The target is peptidoglycan-N-acetylglucosamine deacetylase from Bacteroidota.

Target sequence: MYLVKTPKVLKRTYPKYVWDFTSIEKTIYLTFDDGPTPEVTSWVLDELKKYNAKATFFCIGKNVEQHPDLFNHILAQEHAVGNHTYNHLNGWETKSFPYLKDVVKCSKVFQSTLFRPPYGKLTRFQAKAILSDYTIIMWDVLSADFDKNCSPEKCLKNVLQNAKKGSIVVFHDSLKAEKNLKYTLPKVLEHFTKLGFQFKAITN

Starting binder sequence: MSAFEKFEALEEMLRIVRRGREAVERAAFDAFSDDDDDDDDDDFDFSNNDEYLEALEIFFALEDILIDLMAEVFRELQ

Modelled complex:
Amino acid sequence: MYLVKTPKVLKRTYPKYVWDFTSIEKTIYLTFDDGPTPEVTSWVLDELKKYNAKATFFCIGKNVEQHPDLFNHILAQEHAVGNHTYNHLNGWETKSFPYLKDVVKCSKVFQSTLFRPPYGKLTRFQAKAILSDYTIIMWDVLSADFDKNCSPEKCLKNVLQNAKKGSIVVFHDSLKAEKNLKYTLPKVLEHFTKLGFQFKAITN
Amino acid sequence: MSAFEKFEALEEMLRIVRRGREAVERAAFDAFSDDDDDDDDDDFDFSNNDEYLEALEIFFALEDILIDLMAEVFRELQ
Repeated sequence: MYLVKTPKVLKRTYPKYVWDFTSIEKTIYLTFDDGPTPEVTSWVLDELKKYNAKATFFCIGKNVEQHPDLFNHILAQEHAVGNHTYNHLNGWETKSFPYLKDVVKCSKVFQSTLFRPPYGKLTRFQAKAILSDYTIIMWDVLSADFDKNCSPEKCLKNVLQNAKKGSIVVFHDSLKAEKNLKYTLPKVLEHFTKLGFQFKAITN
Repeated sequence: MSAFEKFEALEEMLRIVRRGREAVERAAFDAFSDDDDDDDDDDFDFSNNDEYLEALEIFFALEDILIDLMAEVFRELQ
């Protein structure tokens, strides 16, 4: 079970994580988890380019090793990247040693100062260890594009009704999410562009 | 007890304390969600409840102690 909009109480309970950005500027921070994925990630890059939009990709280390040219394409188009573990591990279901070894394994594939835990699940000890080298990026809005029981129209509604100035929004550049993503992303880009928003990558 | 065994024992203690904190958070959430005050603000903010804040502070203090001990043992294992 997941929440589409992150409650303020959750953000206040974990103030060391980045959930959104406070800004007067009309800026949305699109993020894509679980790539790079052949064809899907390329399609996302093409859509973002149409709007001169920049985004942040939280990449699975194993996928980067398998698709280094696609990963380099993300960087060449000036998007940001973040560590998403090497094997997409769940921090609540993994003891701290193997979890942190997996984070380090991912860091040997590519370097970043940004980290997002798969499933948003991290223990406080794991977080303490990761914060020494990373900014932990959570989110304000979850599209739910990965959910086969969520219609494409519902995924669009999740984003349009909840995203605002400074929101970090989660999509997935994965095969599982491809149908909902391909419906939703172009409409999100068009909608907020018409409202005068910019799309920026997350930076430290 | 080996350093690794000490670390695993501390991690289990931390899990138990965290589950206790999560149970308090769930009980507070359920109590506020059963309230008929269903404003359309979509913003439930439990952070202003003094009893909730005091309970959270106690659990986080216990967790901080365990995390600091785990960090000391973790350094020995590196």

Every structure and binding effect described here is computed, not measured.

The first design, R21Y/F46Y/F60E, is predicted to weaken binding, so the starting binder remains the incumbent. In helix 1, Arg21 hydrogen-bonds to target Tyr14, whereas Tyr21 only grazes target Leu10. In helix 2, Phe60 rests against target Thr13 and Arg124, while Glu60 hardly reaches Arg124. Loop position 46 makes no steady contact either way. The binder shifts, and either lost interaction could contribute.

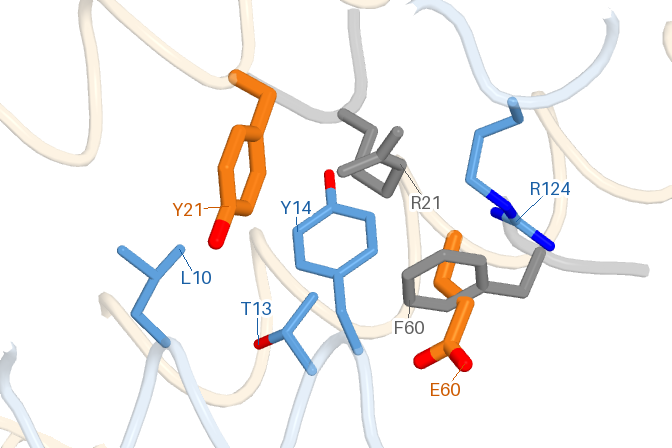
F60E and R21Y, with old side chains in gray, new ones in orange, and target Leu10, Thr13, Tyr14 and Arg124 in blue. Only one of the repeated predictions is pictured each time, with dashes for its possible hydrogen bonds; a bond that most other predictions lack is treated as absent in the text.

R18E is expected to enhance affinity and becomes the incumbent. Arg18, in helix 1, has no stable partner, but Glu18 packs against target Thr123 and hydrogen-bonds to the backbone of Arg124. An acid probably suits this positively charged neighborhood better. Binder Arg15 and Glu22 also engage target Trp92, and Glu25 hydrogen-bonds to target Tyr14.

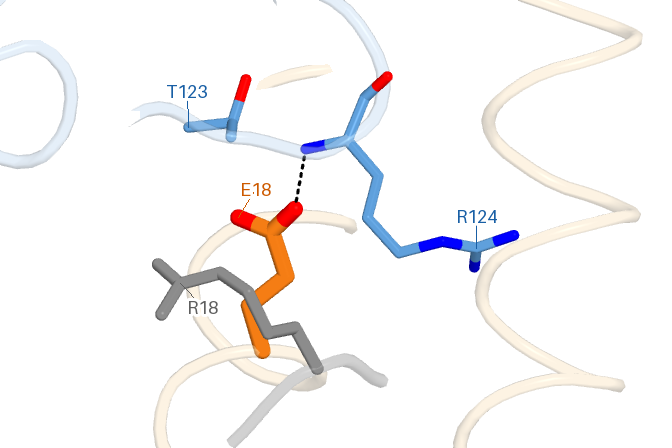
R18E beside target Thr123 and Arg124.

With E11K/F74T, computed binding goes down sharply, and the pair is dropped. No reliable pose emerges. In the incumbent, Glu11 of helix 1 packs against target Lys95 and hydrogen-bonds to Ser96, while Phe74 of helix 2 touches target Phe97 and Phe125. Placing lysine beside lysine and removing an aromatic ring are both plausible causes.

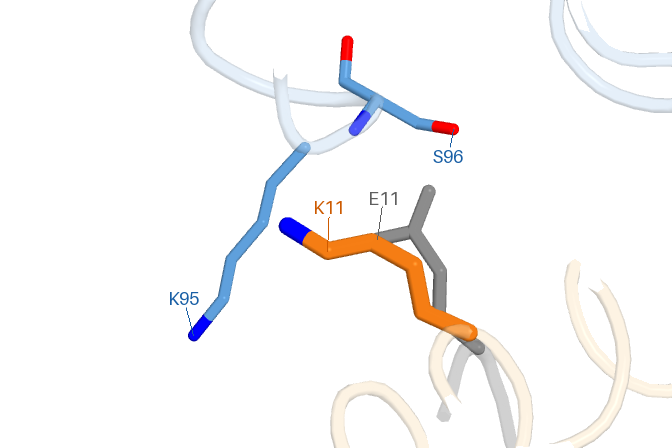
E11K laid onto the incumbent's pose, near target Lys95 and Ser96.

D38E leaves predicted affinity essentially unchanged and is not kept. Neither acid makes lasting contact with the target from this loop position.

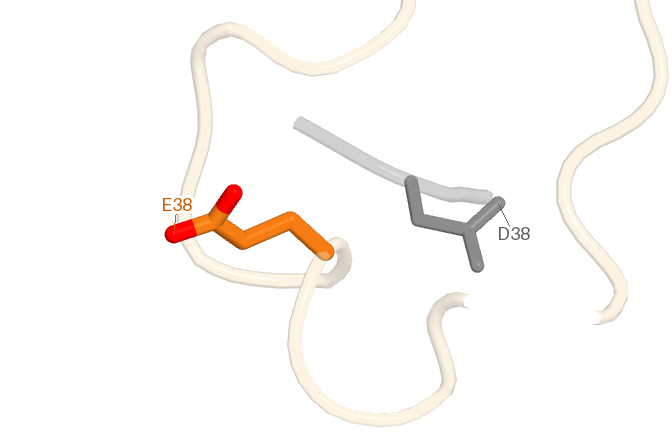
D38E, with the incumbent laid onto the new pose and no target residue close enough to draw.

E18R/E63V is predicted to weaken binding greatly and is discarded. The complex cannot be modelled confidently. The pair removes two acids from around target Arg124: Glu18, which bonds to its backbone, and Glu63 of helix 2, which forms a salt bridge with it. Reversing the earlier gain probably explains only part of the loss.

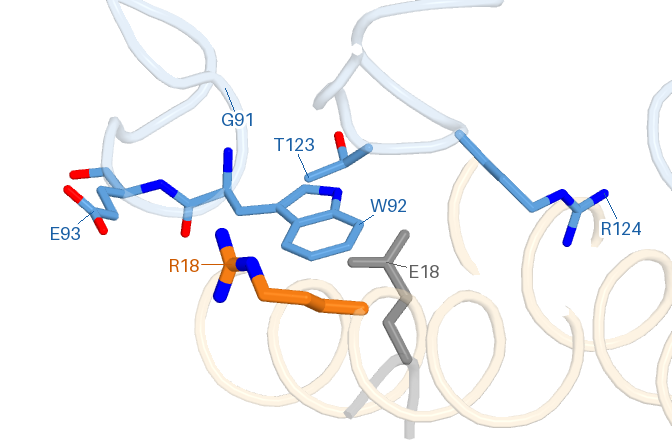
E18R laid onto the incumbent's pose, near target Trp92, Thr123 and Arg124.

Predicted affinity increases with I67V/F74Y, the new incumbent. Both positions lie in helix 2. Val67 keeps the contacts of Ile67 with target Arg124 and Phe125 and adds Lys128. Tyr74 retains target Phe97 and Phe125 and adds Leu100. A smaller branched side chain paired with a slightly larger aromatic one may seat the helix better, though their contributions cannot be separated.

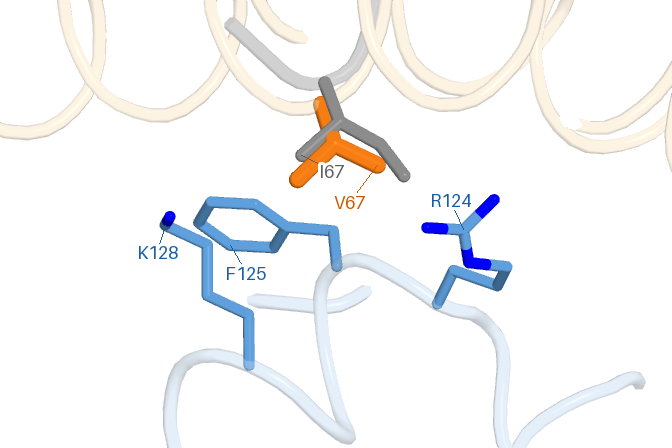
I67V against target Arg124, Phe125 and Lys128.

For E63R, computed binding goes down steeply, and the incumbent stands. No dependable pose is found. Arginine replaces the helix 2 glutamate that pairs with target Arg124, probably turning attraction into repulsion. Because this substitution comes alone, it shows how sensitive position 63 is.

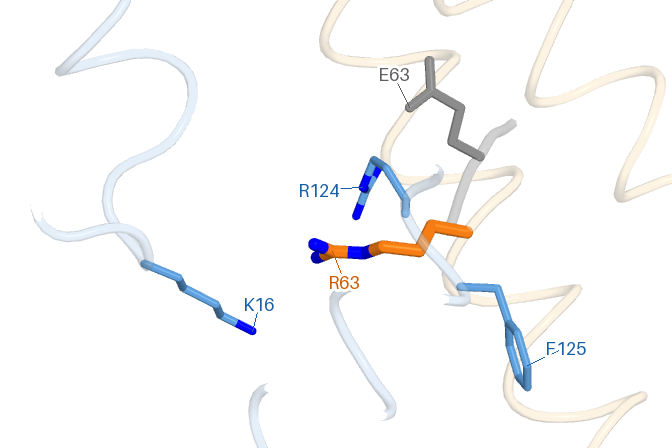
E63R laid onto the incumbent's pose, near target Lys16, Arg124 and Phe125.

R15M/E18D/E22D, all in helix 1, is expected to reduce affinity substantially and is set aside. Arg15 hydrogen-bonds to the backbone of target Gly91, Trp92 and Thr94, which methionine's side chain cannot do; Met15 rests on target Lys95 instead. Asp18 keeps the charge of Glu18 but loses the bond to the target's Arg124 backbone, perhaps for lack of reach. Closer packing of residue 22 against target Trp92 does not compensate.

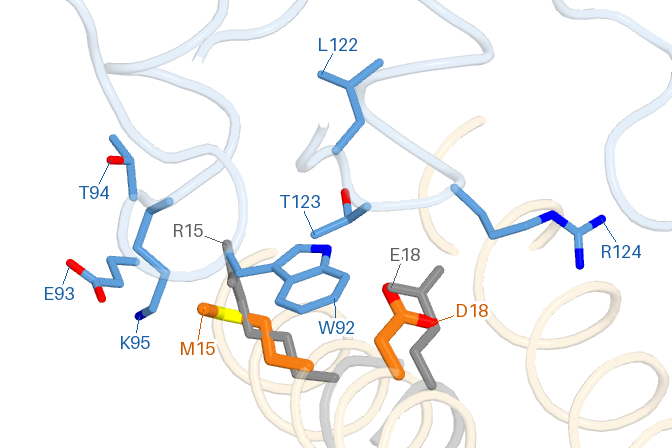
R15M and E18D near target Trp92, Thr94, Lys95, Thr123 and Arg124.

E25R is predicted to strengthen binding and is carried forward. In the incumbent, Glu25 of helix 1 only brushes target Thr13 and Tyr14, and Arg25 has no steady partner. Binder Arg21 also stops packing against Tyr14. The contacts do not explain this gain.

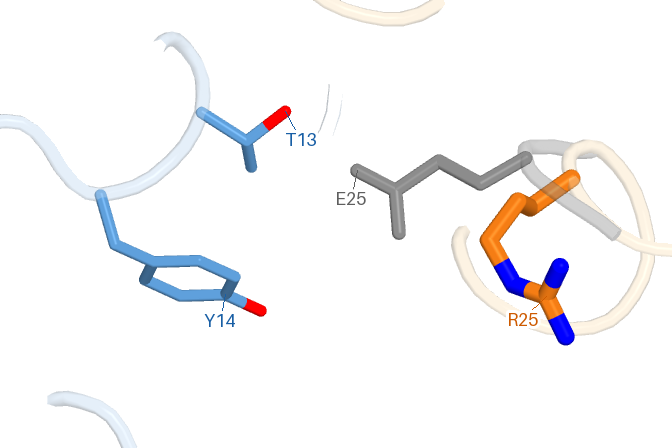
E25R near target Thr13 and Tyr14.

Computed binding goes up with R25E/F29V/L53F, which becomes the incumbent. The pose shifts, and three previously unengaged positions meet the target's N-terminal region. In helix 1, the restored Glu25 packs against target Leu10 and Tyr14 and hydrogen-bonds to the latter, while Val29 touches target Leu3 and Pro7. In helix 2, Phe53 lies against target Val9 and Arg12. Binder Phe44 and Phe46 lose their contacts with Pro7 and Val9, so the helices appear to take over this largely nonpolar surface. No single substitution can be credited.

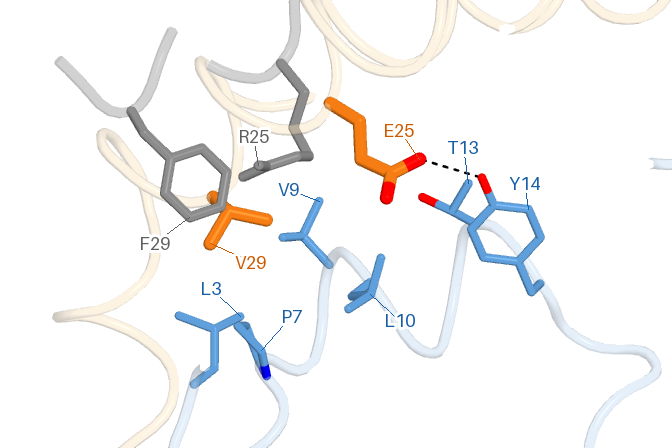
R25E and F29V beside target Leu3, Pro7, Leu10 and Tyr14.

F4R/E22G/D43P makes little difference to predicted affinity and is not adopted. In helix 1, Arg4 barely reaches target Phe97, against which Phe4 packs, and Gly22 gives up the contact with target Trp92. Loop position 43 stays unengaged. Binder Arg15 regains its bonds to the target backbone, which may offset the losses.

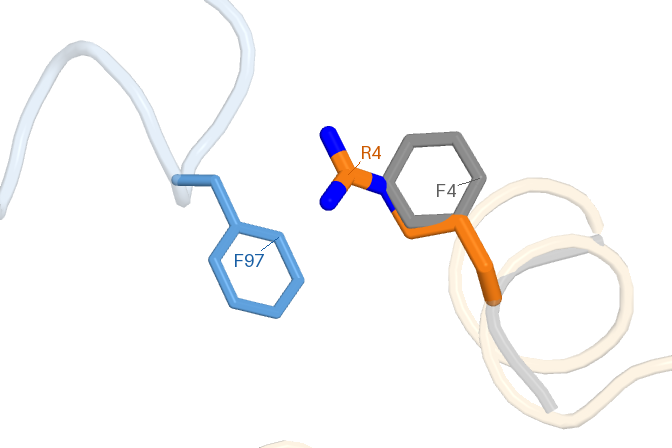
F4R beside target Phe97.

Computed binding holds level with F4R/N48E, so the incumbent stays. Arg4 again has only a glancing contact with target Phe97, and position 48 in helix 2 has no steady partner as either residue. Binder Asp36 loses its hold on target Lys8 at no apparent cost.

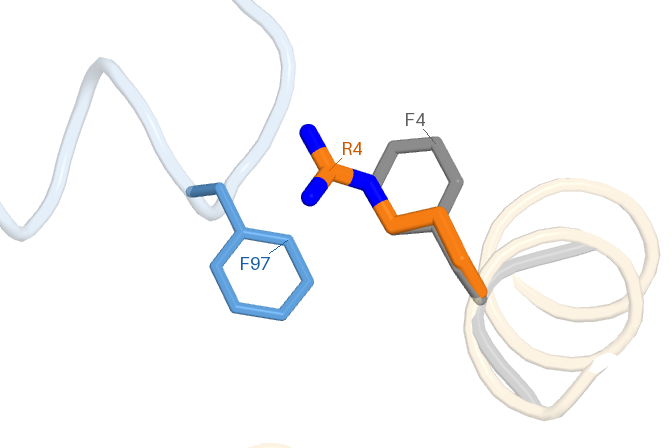
F4R next to target Phe97.

E8D has no clear effect on predicted affinity and is not retained. Either acid at this helix 1 position forms a salt bridge with target Lys95, whose long, flexible side chain can presumably accommodate the shorter partner.

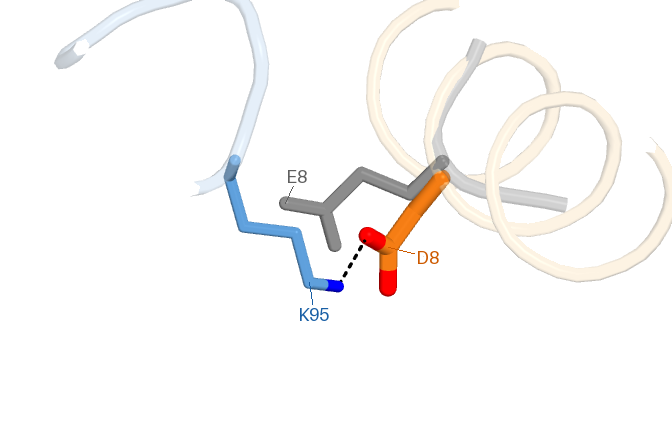
E8D with target Lys95.

With S2T/D30E, predicted binding stays about the same, as does the incumbent. Both substitutions are conservative, and neither position 2, in the N-terminal loop, nor position 30, in helix 1, steadily contacts the target before or after.

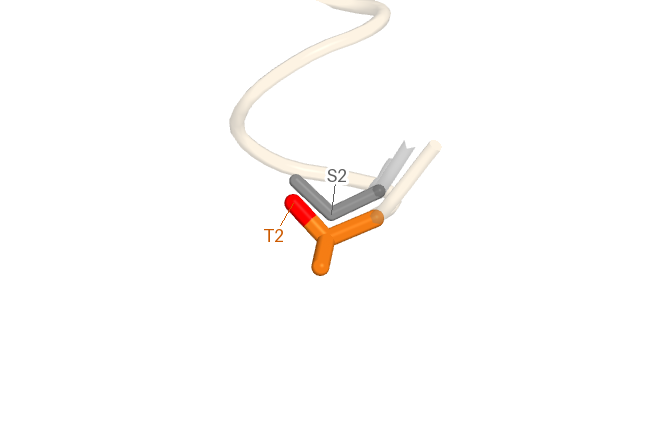
S2T, with no target residue close enough to draw.

Predicted affinity decreases with L14E/Y52V/L56V, which is not kept. In helix 1, Leu14 only grazes target Phe125, while Glu14 hydrogen-bonds to target Thr123 and the backbone of Arg124 and Phe125. In helix 2, however, the valines lose the packing of Tyr52 on target Val9, its hydrogen bond to Thr13, and the packing of Leu56 on Thr13. The pose shifts, and binder Glu25 loses target Leu10 and Tyr14. These losses probably outweigh the new bonds.

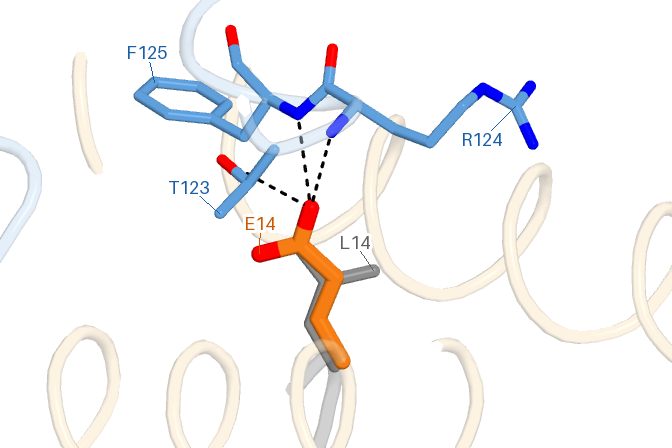
L14E beside target Thr123, Arg124 and Phe125.

F4R alone leaves computed binding roughly unchanged and is not adopted. Here Arg4 packs against target Phe97, as Phe4 does. Together with the other Arg4 designs, this suggests that the start of helix 1 does not need an aromatic ring.

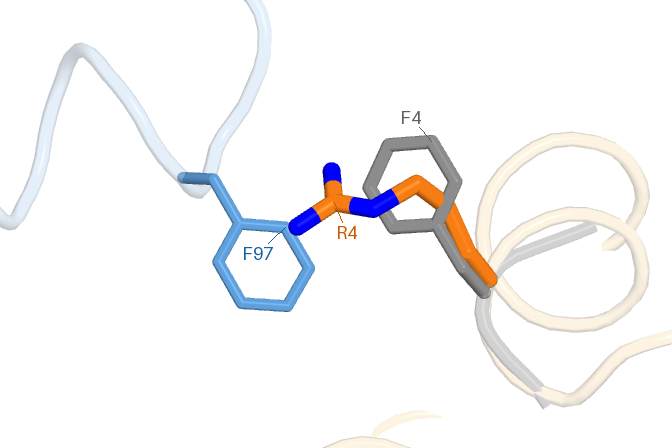
F4R and target Phe97.

The best design carries R18E/F29V/L53F/I67V/F74Y, with position 25 back at its original glutamate. Its interface is confidently modelled, and it is predicted to bind far more strongly than the starting binder.

Final binder sequence: MSAFEKFEALEEMLRIVERGREAVERAAVDAFSDDDDDDDDDDFDFSNNDEYFEALEIFFALEDILVDLMAEVYRELQ

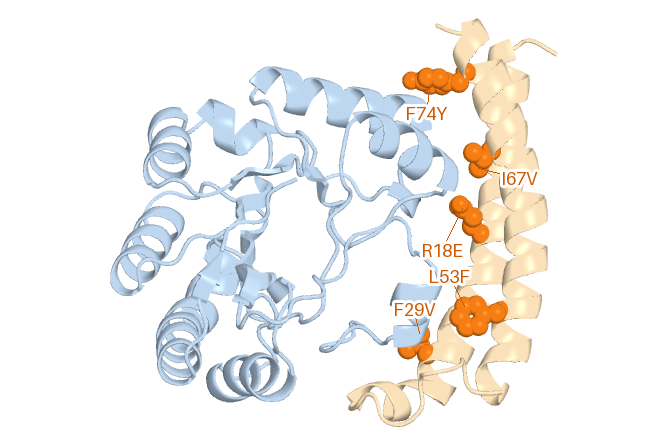
The final complex, with the target in pale blue, the binder in pale orange and side chains that differ from the start as orange spheres.

The predictions favor a binder that surrounds target Arg124 with acids: Glu18 at its backbone, and Glu63 and Asp64 in salt bridges. Nearby, they favor keeping binder Arg15 by target Trp92, Glu11 by Lys95 and Ser96, and either acid at position 8. The target's hydrophobic patch of Phe97, Leu100 and Phe125 suits aromatic binder residues at 7 and 74, with nonpolar support from Val67, Met70 and Leu77. Along the target's N-terminal region, the preferred arrangement uses binder Val29, Tyr52, Phe53 and Leu56 for packing, with Arg21 and Glu25 bonding to target Tyr14, although the preference at 25 seems to depend on context.

Arginine at binder position 18 or 63 is best avoided. Judging from combined substitutions only, so are lysine at 11, methionine at 15, aspartate at 18, tyrosine at 21, and loss of nonpolar bulk at 52, 56, 60 or 74. Position 4 tolerates arginine, and conservative changes away from the interface offer no predicted gain.